Engineer: The target is a helix-turn-helix domain-containing protein from Bacillales: MSVKQSKKRYAVRVDHDLLEKCARNRELSKKAYRVLLYLLTIADSKEVTEISQKIIADEIDMDKTSVSLALKELKLEGIIEHFPYSQHIMFVNIDEEEEEYL

The starting antibody Fv, numbered sequentially along each chain, is: VH: DVQLKQSGSSLVQPSQSLSVTCTVSGFSLAYSTIHWVRQSPGKGLEWLGVIHSPGRTKYNAAFISRLSITKDNSKSQVFFKMNSLQARDTAIYYCARFSINIDNKYESHYWGQGTSVTVSS VL: DIQVTQTPSSLSASLGGKVTITCKTSQDIEKLLAWYQHKPGKGPRLLIHYASRLQPGIPSRFSGSGSGRDYSFSISNLEPEDIATYYCLQLDDGLTFGGGTKLEIK

Analyst: Every structure and outcome here is computed, and none has been confirmed by experiment.

Engineer: Does heavy-chain H52Y+K58Y with light-chain D92N make a better or a worse binder?

Analyst: A far worse one, by prediction. In the starting design, heavy-chain H52 rests on target G78, while heavy-chain K58 and light-chain D92 form salt bridges with target E81 and K72, respectively. The mutant cannot be placed reliably, perhaps because both charge pairs are removed. The start remains the template, our best design so far.

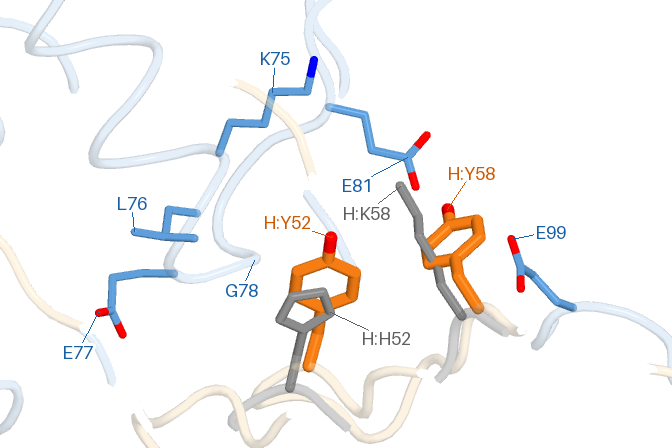
Heavy-chain H52Y+K58Y is overlaid on the template's pose, with old side chains gray, new ones orange, and target residues including G78 and E81 blue. Each close-up shows one of several predicted models, with close polar atoms joined by dashes; the text goes by what most predictions agree on, which may be fewer bonds.

Engineer: True or false: heavy-chain Y31Q+Y59F+N101D would favor binding.

Analyst: False; predicted binding is about the same, so the template stays. The pose shifts, and heavy-chain 31 trades packing on target K21 and R24 for hydrogen bonds to the backbone of R24 and R26. Heavy-chain 101 loses target S29, and 59 remains peripheral. Gains and losses may cancel.

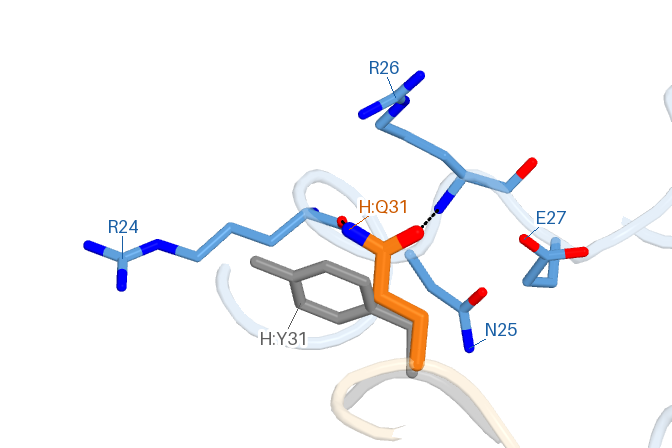
Heavy-chain Y31Q appears near target R24, N25 and R26, with the old binder overlaid on the new pose.

Engineer: How does heavy-chain R97N+I100K stack up against the template?

Analyst: Far behind on predicted binding. Heavy-chain R97 pairs with target E27 and E77, and I100 lies against target L76. The mutant has no dependable pose. Losing the arginine's charge or putting lysine against leucine could each be responsible.

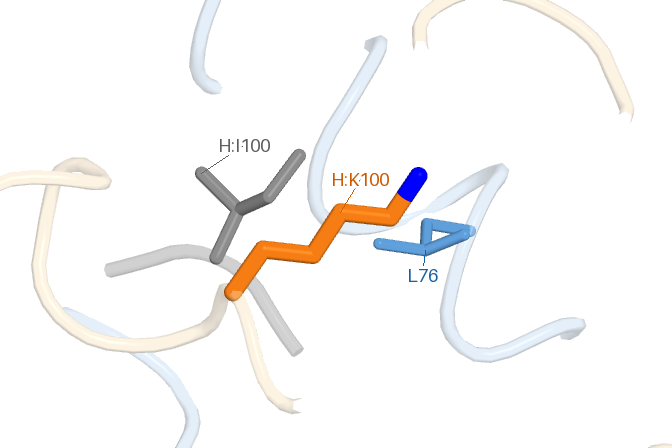
Heavy-chain I100K is overlaid on the template's pose beside target L76.

Engineer: Does heavy-chain K105L+S108N bind less well than the template?

Analyst: No, it is predicted to bind better and becomes the template. Heavy-chain K105 has no lasting contact, whereas leucine grazes target L69. Heavy-chain 108 gives up a faint touch on target E27, and heavy-chain I102 gains target S66. A nonpolar neighbor may suit L69, but these small changes hardly explain the gain.

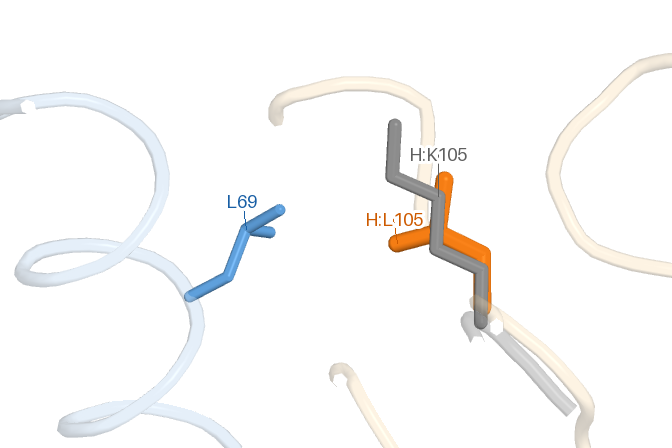
Heavy-chain K105L is shown with target L69.

Engineer: Heavy-chain P54W+I102Y with light-chain D93E: keep or toss?

Analyst: Toss; modelled binding worsens. Heavy-chain W54 leaves target V92 and adds L18, K21 and I79, but heavy-chain Y102 loses the isoleucine's packing on target K31, S66 and A70. Light-chain 93 still pairs with target K75, while light-chain E30 loses its bridge to K72. The ring at 102 may fit this helical surface less well.

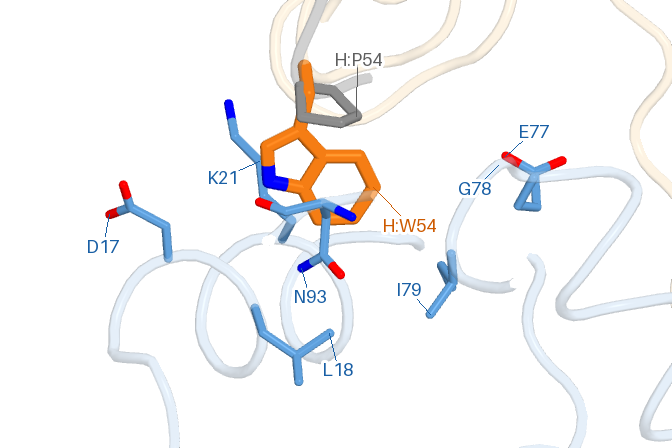
Heavy-chain P54W is shown among target L18, K21, I79 and N93.

Engineer: Rate heavy-chain P54W+I100Y as positive, negative or null for affinity.

Analyst: Strongly negative, the prediction says. In the template, heavy-chain P54 sits against target V92 and N93, and I100 against target L76. No convincing complex emerges with both enlarged. Crowding is plausible, though neither swap can be singled out.

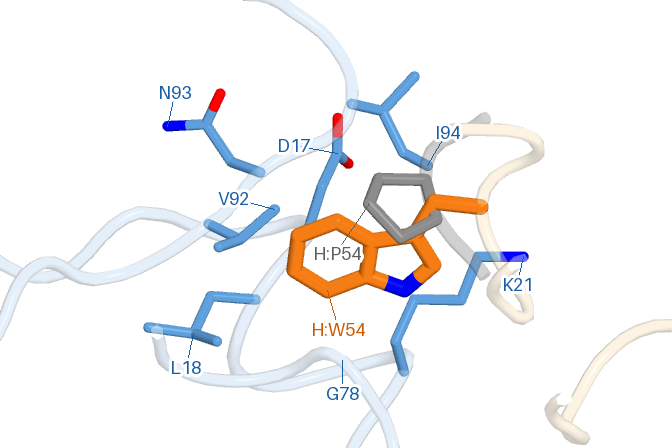
Heavy-chain P54W appears with target K21, V92 and N93.

Engineer: Would you expect a better or a worse binder from heavy-chain R56Y with light-chain L32I?

Analyst: A far worse one is predicted. Heavy-chain R56 bridges to target E81 and leans on V92, while light-chain L32 covers target L69 and K72. Tyrosine cannot supply that charge, and isoleucine branches differently, but without a trustworthy pose the cause stays uncertain.

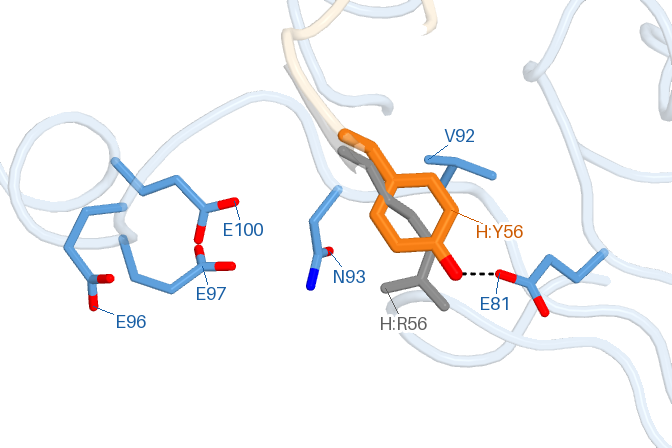
Heavy-chain R56Y is shown near target E81, V92 and N93.

Engineer: True or false: heavy-chain H52Y+D103E would improve on the template.

Analyst: False; it is expected to disfavor binding heavily. Heavy-chain H52 touches target G78, and D103 hydrogen-bonds to the backbone of target K30 and K31. The mutant finds no settled position. Backbone bonds demand precise spacing, so glutamate's extra carbon may interfere, though that swap isn't isolated.

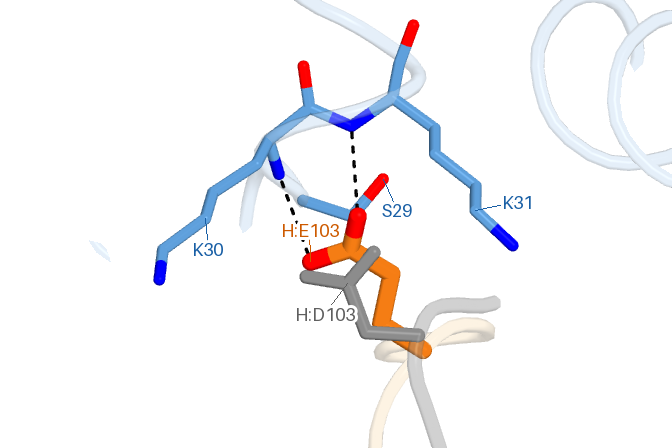
Heavy-chain D103E appears beside target S29, K30 and K31.

Engineer: Where does heavy-chain Y31W+S53K stand against the template?

Analyst: Behind it on computed binding. Heavy-chain W31 keeps target K21 and R24 and adds E20, but loses a backbone hydrogen bond to N25. Heavy-chain 53 moves from brushing target K21 to lying on V92 and N93, while heavy-chain P54 loses target N93 and I102 loses target S66. The new contacts may displace more useful ones.

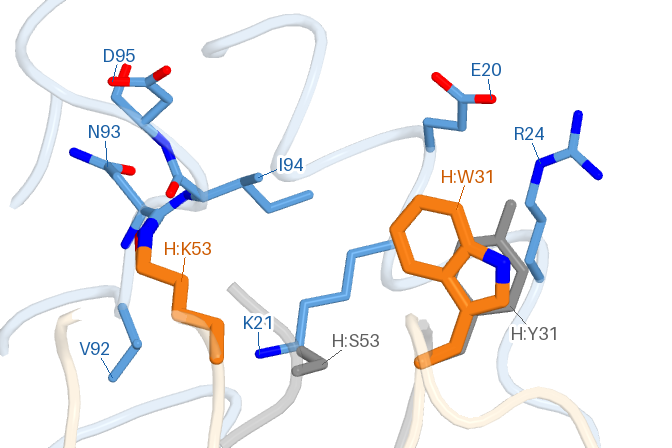
Heavy-chain Y31W+S53K is shown with target E20, K21, R24, V92 and N93.

Engineer: Does heavy-chain T33P with light-chain D92S bind less well?

Analyst: No, predicted binding improves, and this mutant is the new template. Heavy-chain 33 exchanges a hydrogen bond to the backbone of target E77 for packing against that residue. Light-chain 92 replaces its salt bridge to target K72 with a hydrogen bond and lets go of K75. Heavy-chain S53 gains a hydrogen bond to target K21, while heavy-chain R56 loses its bridge to E81. Proline may steady its loop; the contacts alone don't account for the gain.

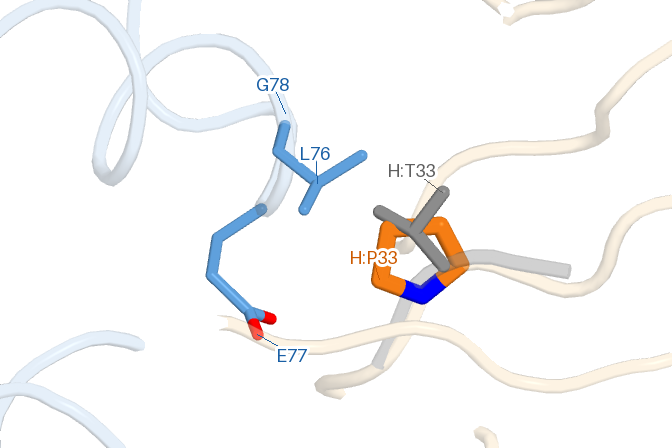
Heavy-chain T33P appears beside target L76, E77 and G78.

Engineer: Keep or toss heavy-chain Y31L+P33K+H52Y?

Analyst: Toss; expected binding falls sharply. In the template, heavy-chain Y31 lies on target K21 and R24, P33 on target E77, and H52 on target G78. The mutant yields no credible arrangement. Lysine might seem a match for E77, but it may be too long for this spot, and losing the ring at 31 could also matter.

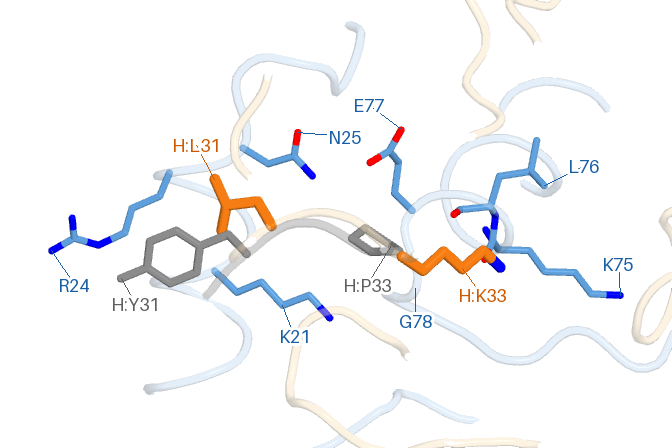
Heavy-chain Y31L+P33K is shown with target K21, R24 and E77.

Engineer: Positive, negative or null for affinity: heavy-chain P33W+S53N with light-chain S92F?

Analyst: Predicted to be very negative. Heavy-chain P33 nestles against target E77, while heavy-chain S53 and light-chain S92 hydrogen-bond to target K21 and K72, respectively. All three grow, and the mutant's placement is unresolved. Crowding may be the trouble, and phenylalanine cannot replace serine's hydroxyl.

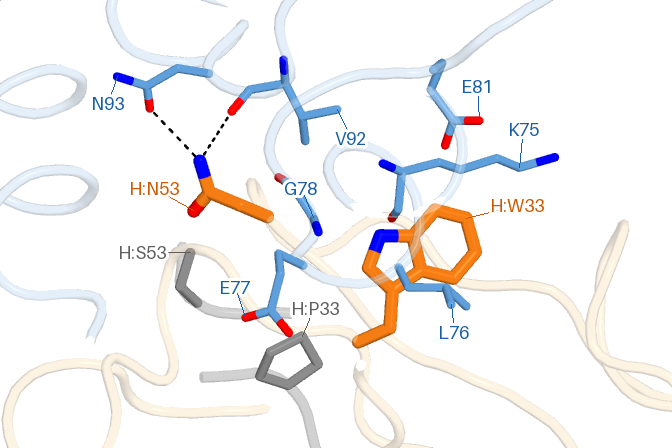
Heavy-chain P33W+S53N appears near target E77, G78, V92 and N93.

Engineer: Is the binder better or worse with heavy-chain I102Y and light-chain L32I?

Analyst: Worse, as modelled. Light-chain 32 retains target L69 and K72, but heavy-chain Y102 again loses target K31 and A70. Heavy-chain R97 loses its bridge to target E27, although D103 gains one to target K31. Both mutants carrying Y102 fall behind, suggesting isoleucine fits better, though neither tests it alone.

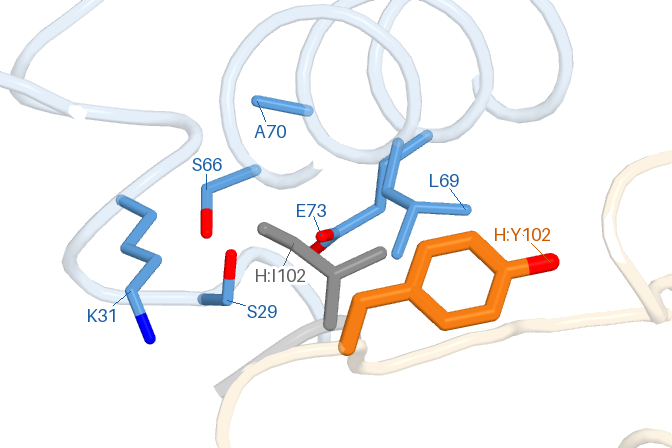
Heavy-chain I102Y is shown among target K31, L69, A70 and E73.

Engineer: True or false: heavy-chain H52Y+N104R+E107Q would favor binding.

Analyst: True, by prediction, and it becomes the template. Heavy-chain Y52 keeps target G78 and adds E77. Heavy-chain 104, previously without a stable partner, now bridges to target E27 as heavy-chain R97 loses that bridge, and 107 stays out of contact. Heavy-chain Y31 and G26 gain hydrogen bonds to target E20 and R26, while heavy-chain S53 loses its bond to K21. The new charge pair may help, but credit is shared. H52Y also appears in three far worse mutants, so its effect may depend on its companions, or they may cause those losses.

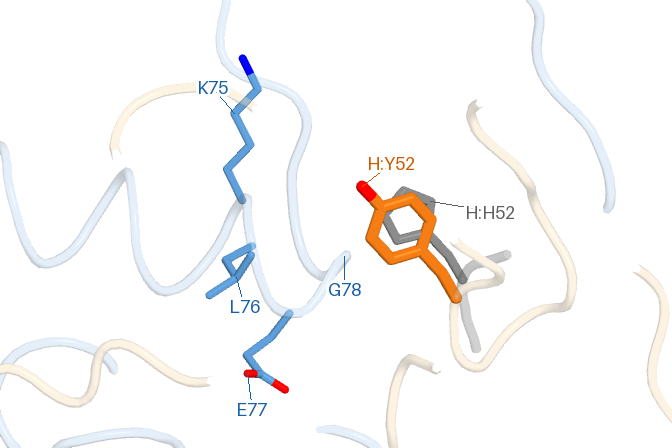
Heavy-chain H52Y appears beside target E77 and G78.

Engineer: How does heavy-chain R97E+F98K compare with the template?

Analyst: It trails far behind in predicted binding. Heavy-chain R97 bridges to target E77 and rests on E27, while F98 only skims target L76 and E77. The mutant has no reliable pose. Glutamate between two target glutamates is probably repelled, which fits the earlier loss with R97N, though both come with a second swap.

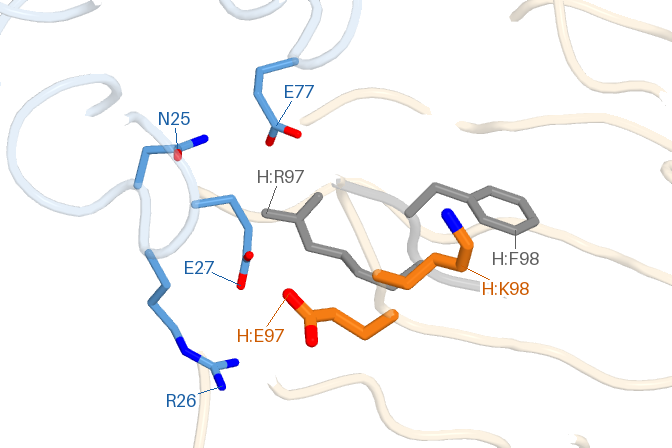
Heavy-chain R97E+F98K is shown with target E27 and E77.

Engineer: Which design is best overall?

Analyst: The one with heavy-chain T33P+H52Y+N104R+K105L+E107Q+S108N and light-chain D92S. It is predicted to bind far better than the start, with a confidently modelled interface: VH: DVQLKQSGSSLVQPSQSLSVTCTVSGFSLAYSPIHWVRQSPGKGLEWLGVIYSPGRTKYNAAFISRLSITKDNSKSQVFFKMNSLQARDTAIYYCARFSINIDRLYQNHYWGQGTSVTVSS VL: DIQVTQTPSSLSASLGGKVTITCKTSQDIEKLLAWYQHKPGKGPRLLIHYASRLQPGIPSRFSGSGSGRDYSFSISNLEPEDIATYYCLQLSDGLTFGGGTKLEIK

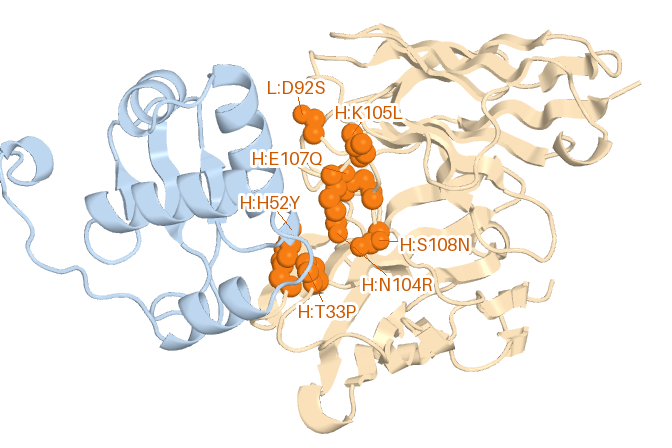
The final complex shows the target in pale blue, the binder in pale orange, and side chains changed from the start as orange spheres.

Engineer: What does this target want from a binder?

Analyst: The predictions favor a heavy-chain CDR3 that combines charge with aliphatic packing. Its R97 and R104 pair with target E77 and E27, its I100 and I102 cover the target helix from L69 to L76, and its short D103 meets the backbone of target K30 and K31.

Elsewhere on the heavy chain, they favor compact P33 and aromatic Y52 against target E77, and positive K58 opposite target E81. Heavy-chain Y31 covers target E20, K21 and R24, though a mutant with glutamine there holds level. Light-chain E30 and D93 supply acids for target K72 and K75, light-chain L32 adds nonpolar packing, and a small hydroxyl suffices at light-chain 92.

They argue against removing the positive charge at heavy-chain 97, placing bulky residues at heavy-chain 33 or 54, replacing either isoleucine at 100 or 102, or lengthening D103. Each preference is inferred from swaps made in combination.